User: The target is a NUDIX hydrolase from Rhodospirillum rubrum: MISQPAGPAASRIGPAIRSRFIAVYPFARIDGEPRMLMLHRARGVFQGHWYMVTGTIEPGERAWRAAERELAEETGLIARALYSADFTDSFYNPADECIELVPAFLAVVDDDPPITLNHEADAFQWCDRAGVLALMPFAGHRRALADLWPTALDTPPAPWLRLLPKPAPGL

The starting design is a 76-residue minibinder: GYTLKQKLQIYQDMFDGVVKSTDKDGNLHQLGVILIGVDDDIKAMEKDPDSDQDLLKQDKKLFKQATAQFTKVMAQ

This is the structural model for those sequences.
Amino acid sequence: MISQPAGPAASRIGPAIRSRFIAVYPFARIDGEPRMLMLHRARGVFQGHWYMVTGTIEPGERAWRAAERELAEETGLIARALYSADFTDSFYNPADECIELVPAFLAVVDDDPPITLNHEADAFQWCDRAGVLALMPFAGHRRALADLWPTALDTPPAPWLRLLPKPAPGL
Amino acid sequence: GYTLKQKLQIYQDMFDGVVKSTDKDGNLHQLGVILIGVDDDIKAMEKDPDSDQDLLKQDKKLFKQATAQFTKVMAQ
Repeated sequence: MISQPAGPAASRIGPAIRSRFIAVYPFARIDGEPRMLMLHRARGVFQGHWYMVTGTIEPGERAWRAAERELAEETGLIARALYSADFTDSFYNPADECIELVPAFLAVVDDDPPITLNHEADAFQWCDRAGVLALMPFAGHRRALADLWPTALDTPPAPWLRLLPKPAPGL
Repeated sequence: GYTLKQKLQIYQDMFDGVVKSTDKDGNLHQLGVILIGVDDDIKAMEKDPDSDQDLLKQDKKLFKQATAQFTKVMAQ
């Protein structure tokens, strides 16, 4: 039996569970080949490094809606299909006494799309699989992306992972 | 909870252990997430007129040093 924890309280045993961020892997065909968008970060802790779309989940917002929103805000991209990437990054944060859970999403976008960066990044690159694995700084994301490739575009992910368009009868 | 200086000390103790480790990948995630949390706290304290701004300036200097260390290790 799984009980819901009470809200954050001093009497809780063990670290709090905190899921406040998302990651998005934007995939498109660029000149006919599957590529993933990498962003050169212009500010923040990862400034000067290549990384994926990330962002904060807003109060009352579903995580996959945050993924959709952050993708549009950071890149101008609109996913024609959005999936759970079937990966949640997790780690213990002793400074805040919490376990961080960061769900990842696969966004499939139109071929050869235009990019409009906001202030979070100053460059972008559509990378092939080897390029993504070389640039991605964290092993968890590297493993998830190595497993996900090439099913992102060549073979669709499992239907139960699809979030947009919603799996509904009569579509 | 911990002050900014205490969080940065926890970070520094972990960082010193990680640079001696042969398996850095999982520990680098923890380090990065701690630094993101400190950055969020700094931004909140910058907006709070009741925060000690001289102390915050000192803690921001330590944060900048910590992120420079982190960026250097991530580049390796």

Where do they meet?

Model: Binder helix 1 rests on the target's Pro94 and Ala95. Helices 2 and 3 cover a hydrophobic surface that includes the target's Val45, Phe46, Phe91 and Phe138, while binder Asp25 and Asp40 form salt bridges with target Arg142 and Arg20, respectively. All structures and outcomes here come from computation rather than measurement.

User: Does mutating the binder with Tyr2Trp/Phe70Arg/Ala75Arg compromise recognition of the target?

Model: Yes, predicted recognition is compromised, so the start remains our baseline, the best design so far. Binder Tyr2 originally touches target Ala95, and binder Phe70 lies against target Val45 and Phe46. Arginine may suit that greasy patch poorly, but the candidate has no reliable pose to inspect.

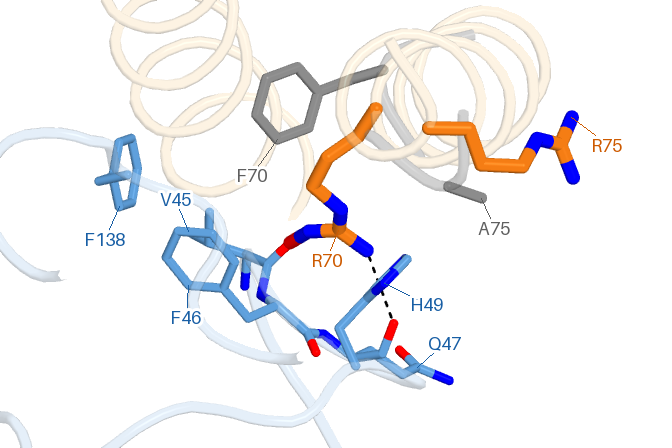
Phe70Arg/Ala75Arg, old side chains in gray and new in orange, with target Val45, Phe46 and His49 in blue. Each close-up shows one of several predicted models, with close polar atoms joined by dashes; the text counts only contacts that most of the models share.

User: If the baseline acquires Leu28Trp/Phe63Lys, which way does binding move?

Model: Downward, the prediction suggests. Binder Leu28 has no stable contact and Phe63 only grazes target Val45. With the candidate's placement uncertain, the contacts don't explain the decline.

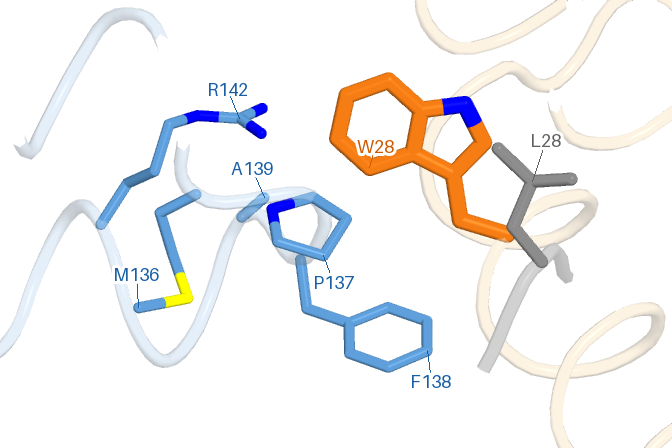
Leu28Trp with target Pro137, Phe138 and Arg142.

User: Is Asp25Glu/Phe70Arg a gain or a loss for binding?

Model: Seemingly a loss, as modelled, and no dependable pose emerges. Glutamate keeps the charge that pairs with target Arg142, so removing the binder's Phe70 ring is the likelier cause, though neither mutation is isolated.

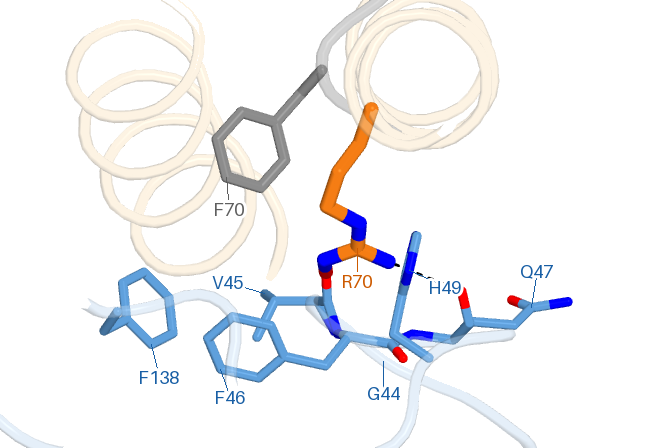
Phe70Arg with target Val45, Phe46 and Phe138.

User: How does Ile10Met/Ala75Met rank against the baseline?

Model: Below it in predicted binding. Binder Ile10 sits against target Pro94 and Ala95, while binder Ala75 hardly reaches target His49. Flexible methionine may fit less snugly than branched isoleucine, but the new arrangement is unresolved.

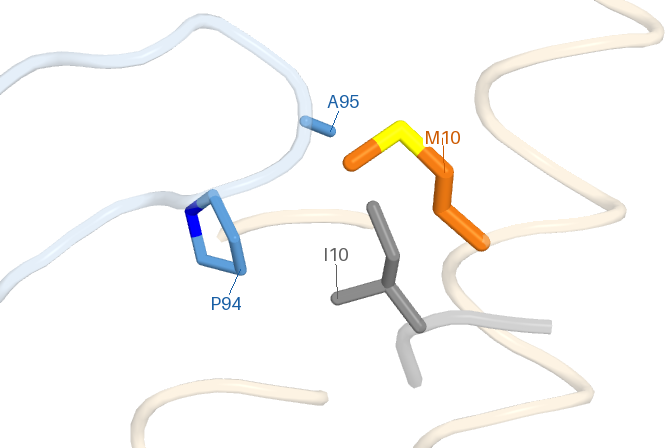
Ile10Met with target Pro94 and Ala95.

User: Does Leu35Asn/Phe70Leu compromise recognition?

Model: Yes, recognition is predicted to suffer, and the binder cannot be placed reliably. Both original residues contact target Val45. Making one polar and the other smaller plausibly thins the hydrophobic cover over that loop.

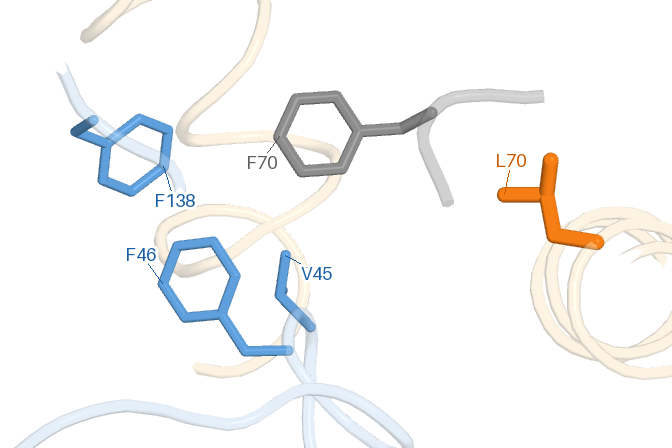
Phe70Leu, laid onto the earlier design's pose, with target Val45, Phe46 and Phe138.

User: Suppose the baseline takes on Leu35Tyr/Asp40Ser. Where does binding go?

Model: Most likely downward, by prediction. Tyrosine may be too bulky beside target Val45, and serine lacks the charge to pair with target Arg20. Without a trustworthy pose, both remain inferences.

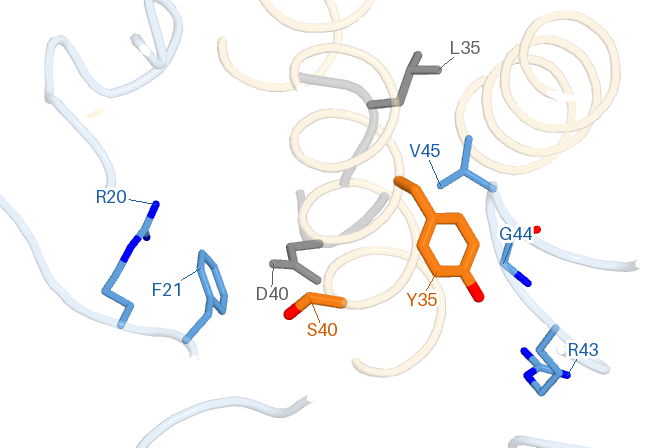
Leu35Tyr/Asp40Ser with target Arg20, Phe21 and Val45.

User: Would you call Asp40Glu/Thr67Gln/Thr71Asp a gain or a loss?

Model: A predicted gain, and it becomes the baseline. On binder helix 3, Thr67 has no lasting contact, whereas the longer Gln67 reaches target Val45 and hydrogen-bonds to its backbone. Binder Glu40 leans on target Phe21 in place of the Arg20 salt bridge, and binder Asp71 only brushes the target. The hydrogen bond may help, but the three mutations share the credit.

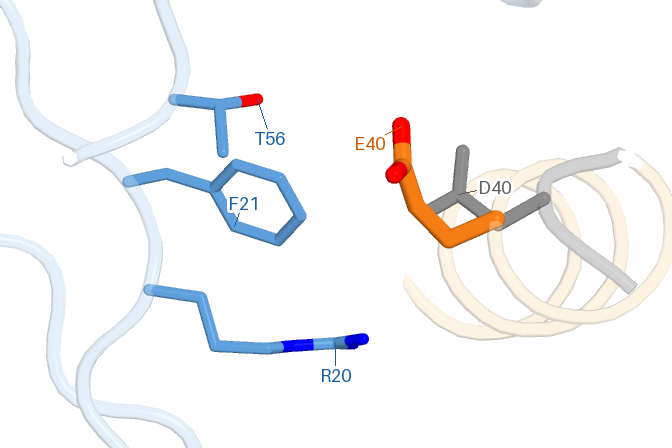
Asp40Glu with target Arg20 and Phe21.

User: Where does Gly1Tyr/Lys7Arg/Asp71Phe rank against this baseline?

Model: Far below it in the predictions, with no credible pose. Binder Lys7 touches target Ala95 and pairs with target Asp96. Arginine keeps that charge but changes the geometry, and phenylalanine adds bulk near target Val45; either might interfere.

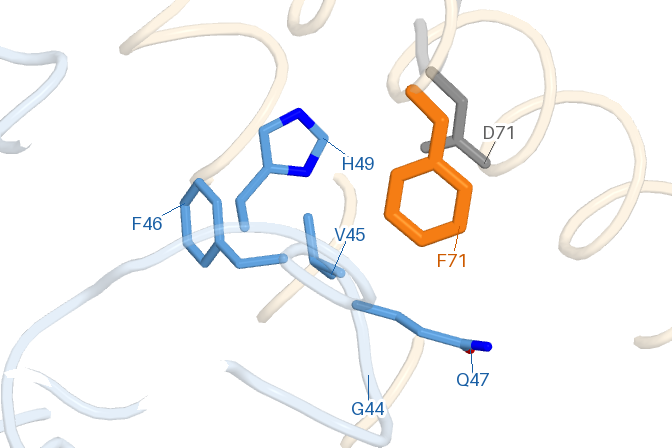
Asp71Phe with target Val45, Phe46 and His49.

User: Is recognition compromised by His29Lys/Leu35Arg/Gln67Met?

Model: Yes, severely, according to the prediction. Binder His29 lies against target Phe91 and Phe138, and binder Leu35 against target Val45. The new contacts are uncertain, but charges probably suit these nonpolar partners badly, and methionine cannot donate glutamine's hydrogen bond.

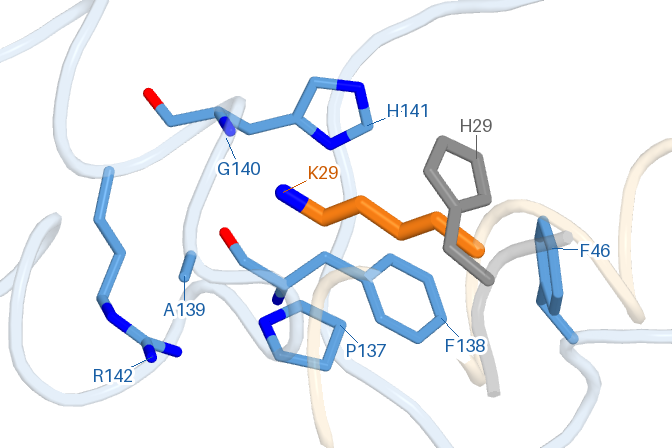
His29Lys, superimposed on the earlier design's pose, with target Phe138, Ala139 and Arg142.

User: With Thr3Ser/Asp59Tyr added, which direction would binding move?

Model: Sharply upward, as computed, making this the new baseline. Neither position holds a target contact before or after, so direct contacts don't explain it. The pose shifts: binder Tyr11 now hydrogen-bonds to target Asn93 and lies against it and Ala95, while some contacts go, including binder Ile34 with target Pro94. The benefit seems indirect.

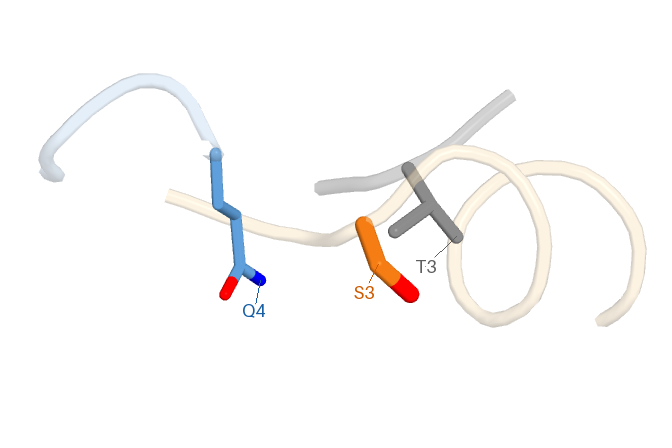
Thr3Ser with target Gln4.

User: Does Leu35Phe/Asp48Asn/Phe70Arg amount to a gain or a loss?

Model: A large predicted loss, leaving the binder without a convincing placement. In the baseline, binder Phe70 nestles among target Phe46, His49, Pro137 and Phe138, and binder Leu35 covers target Val45 and Phe46. Added charge and bulk probably disrupt this cluster.

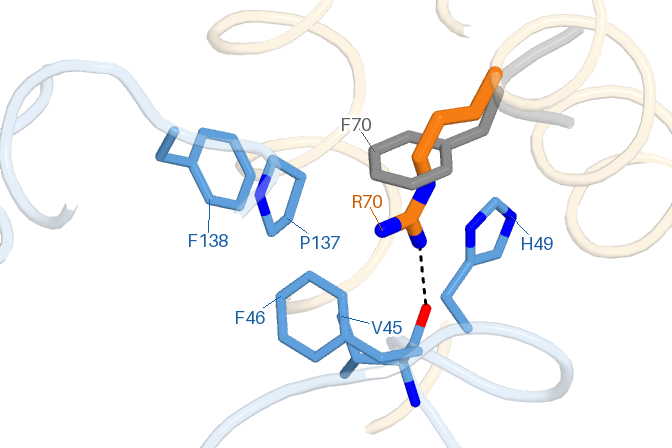
Phe70Arg with target Phe46, His49, Pro137 and Phe138.

User: How should Ser3Thr/Thr22Asp/Ala68Lys be ranked?

Model: Level with the baseline in predicted binding, so it is not carried forward. None of these positions engages the target consistently, before or after. Binder Leu28 picks up target Pro137 without evident benefit.

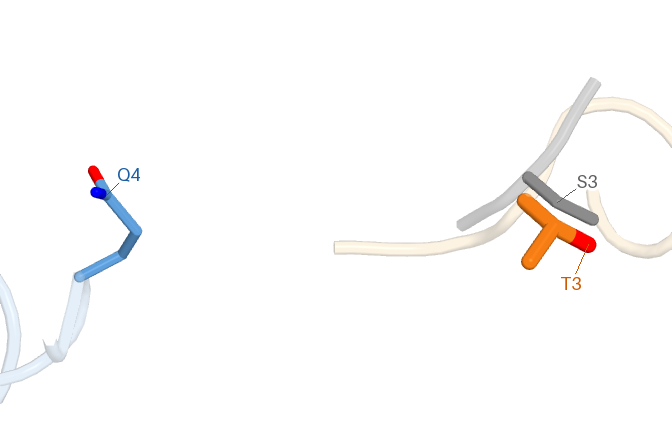
Ser3Thr with target Gln4.

User: Does Tyr2Lys/Ile10Ala/Val33His compromise recognition?

Model: Yes, modelled recognition falls steeply, despite new hydrogen bonds from binder Lys2 to the target's Pro94 backbone and from binder His33 to target Asp89. Shrinking binder Ile10 gives up its packing against that proline, and histidine puts a larger, polar group against target Phe91. Poorer packing may outweigh the added bonds.

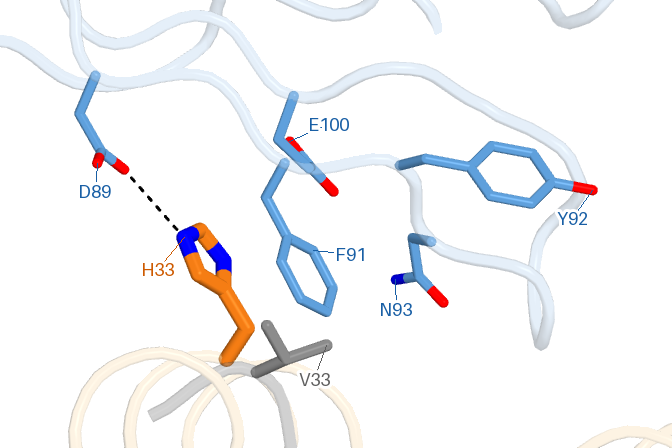
Val33His with target Asp89, Phe91 and Glu100.

User: If the baseline acquires Gly32Leu/Phe63Arg/Phe70Leu, where does binding head?

Model: Downward, the prediction indicates. Binder Leu32 gains broad hydrophobic contact, but binder Arg63 loses target Val45, and binder Leu70 misses target His49, Pro137 and Phe138. The binder's Tyr11 hydrogen bond and Asp25 salt bridge also disappear, so filling one space may cost contacts elsewhere.

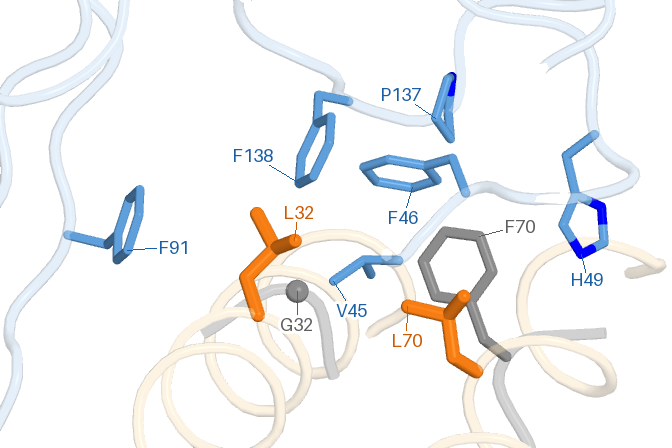
Gly32Leu/Phe70Leu with target Val45, Phe46, Phe91 and Phe138.

User: Is Tyr2Met/Gly32Ser/Glu40Arg a gain or a loss, in your view?

Model: Seemingly a loss in predicted binding. In this baseline, binder Glu40 pairs with target Arg20 but sits near the like-charged target Asp96. Arginine reverses that, pairing with the aspartate and crowding the arginine. Binder Ser32 gains contact with target Phe46 and Phe138, while binder Ile36 loses target Phe46. Repulsion or altered packing could be responsible.

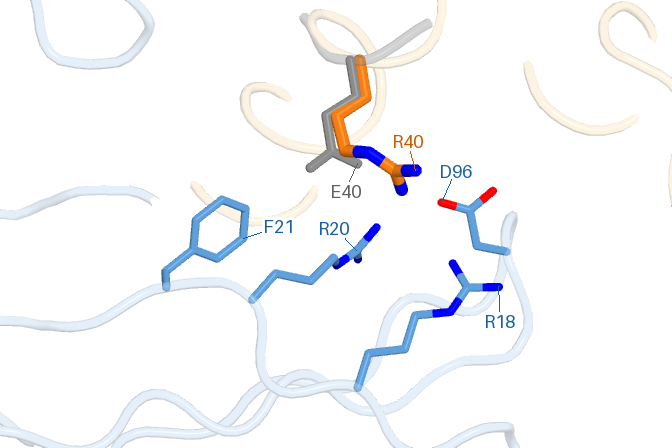
Glu40Arg with target Arg20 and Asp96.

User: How does Ser3Thr/His29Asn/Ser51Thr compare with the baseline?

Model: About level, as predicted, so the baseline stays. Binder His29 hydrogen-bonds to the target's Ser90 backbone and touches target Phe91, whereas asparagine only skims target Phe138 and Ala139. The two loop positions have no firm contacts, suggesting that histidine's interactions are dispensable here.

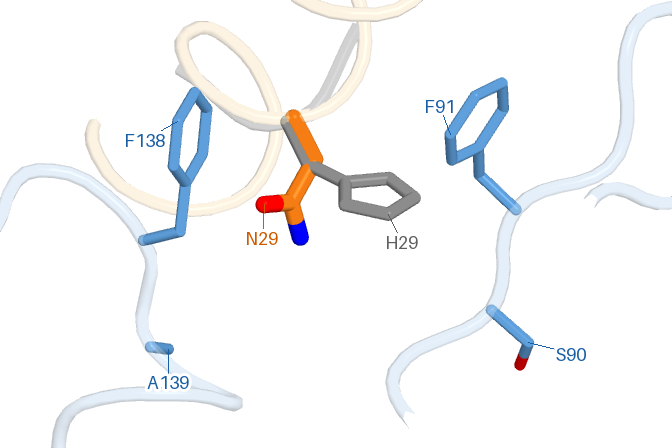
His29Asn with target Ser90, Phe91 and Phe138.

User: Which design is best overall?

Model: The one carrying Thr3Ser/Asp40Glu/Asp59Tyr/Thr67Gln/Thr71Asp, predicted to bind far better than the start: GYSLKQKLQIYQDMFDGVVKSTDKDGNLHQLGVILIGVDEDIKAMEKDPDSDQDLLKQYKKLFKQAQAQFDKVMAQ

In its confidently modelled interface, binder Asp71 hydrogen-bonds to target His49, while binder Gln67 no longer shows its earlier hydrogen bond.

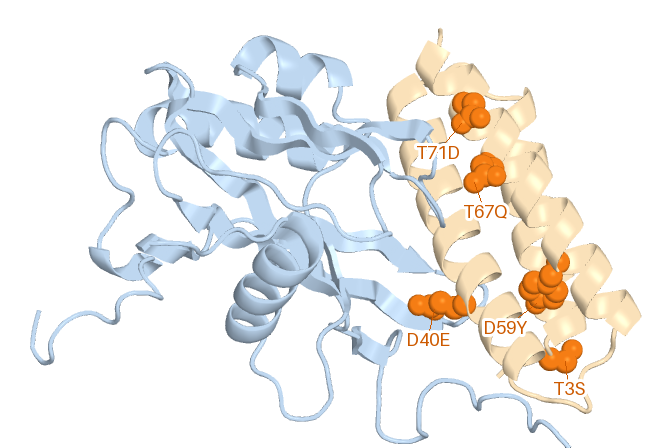
The whole final complex, target pale blue and binder pale orange, with side chains that differ from the start as orange spheres.

User: What does this target want from a binder?

Model: The predictions favor hydrophobic cover over the target's Val45, Phe46, Phe91, Pro137 and Phe138, supplied by aromatic Phe63 and Phe70 and aliphatic Val33, Leu35 and Ile36 on the binder. Binder Ile10, Tyr11 and Met14 hold the target loop from Asn93 to Ala95, with tyrosine adding a hydrogen bond. Complementary charges complete the site: binder Lys7, Asp25 and Glu40 pair with target Asp96, Arg142 and Arg20, respectively.

The predictions disfavor candidates that make binder Phe70 charged or smaller, Leu35 polar or bulkier, or position 40 neutral or positive, as well as those that replace Ile10 or enlarge Gly32. Every candidate combines mutations, so these preferences are inferences. Positions outside the interface also deserve attention, since changing them can shift the predicted pose.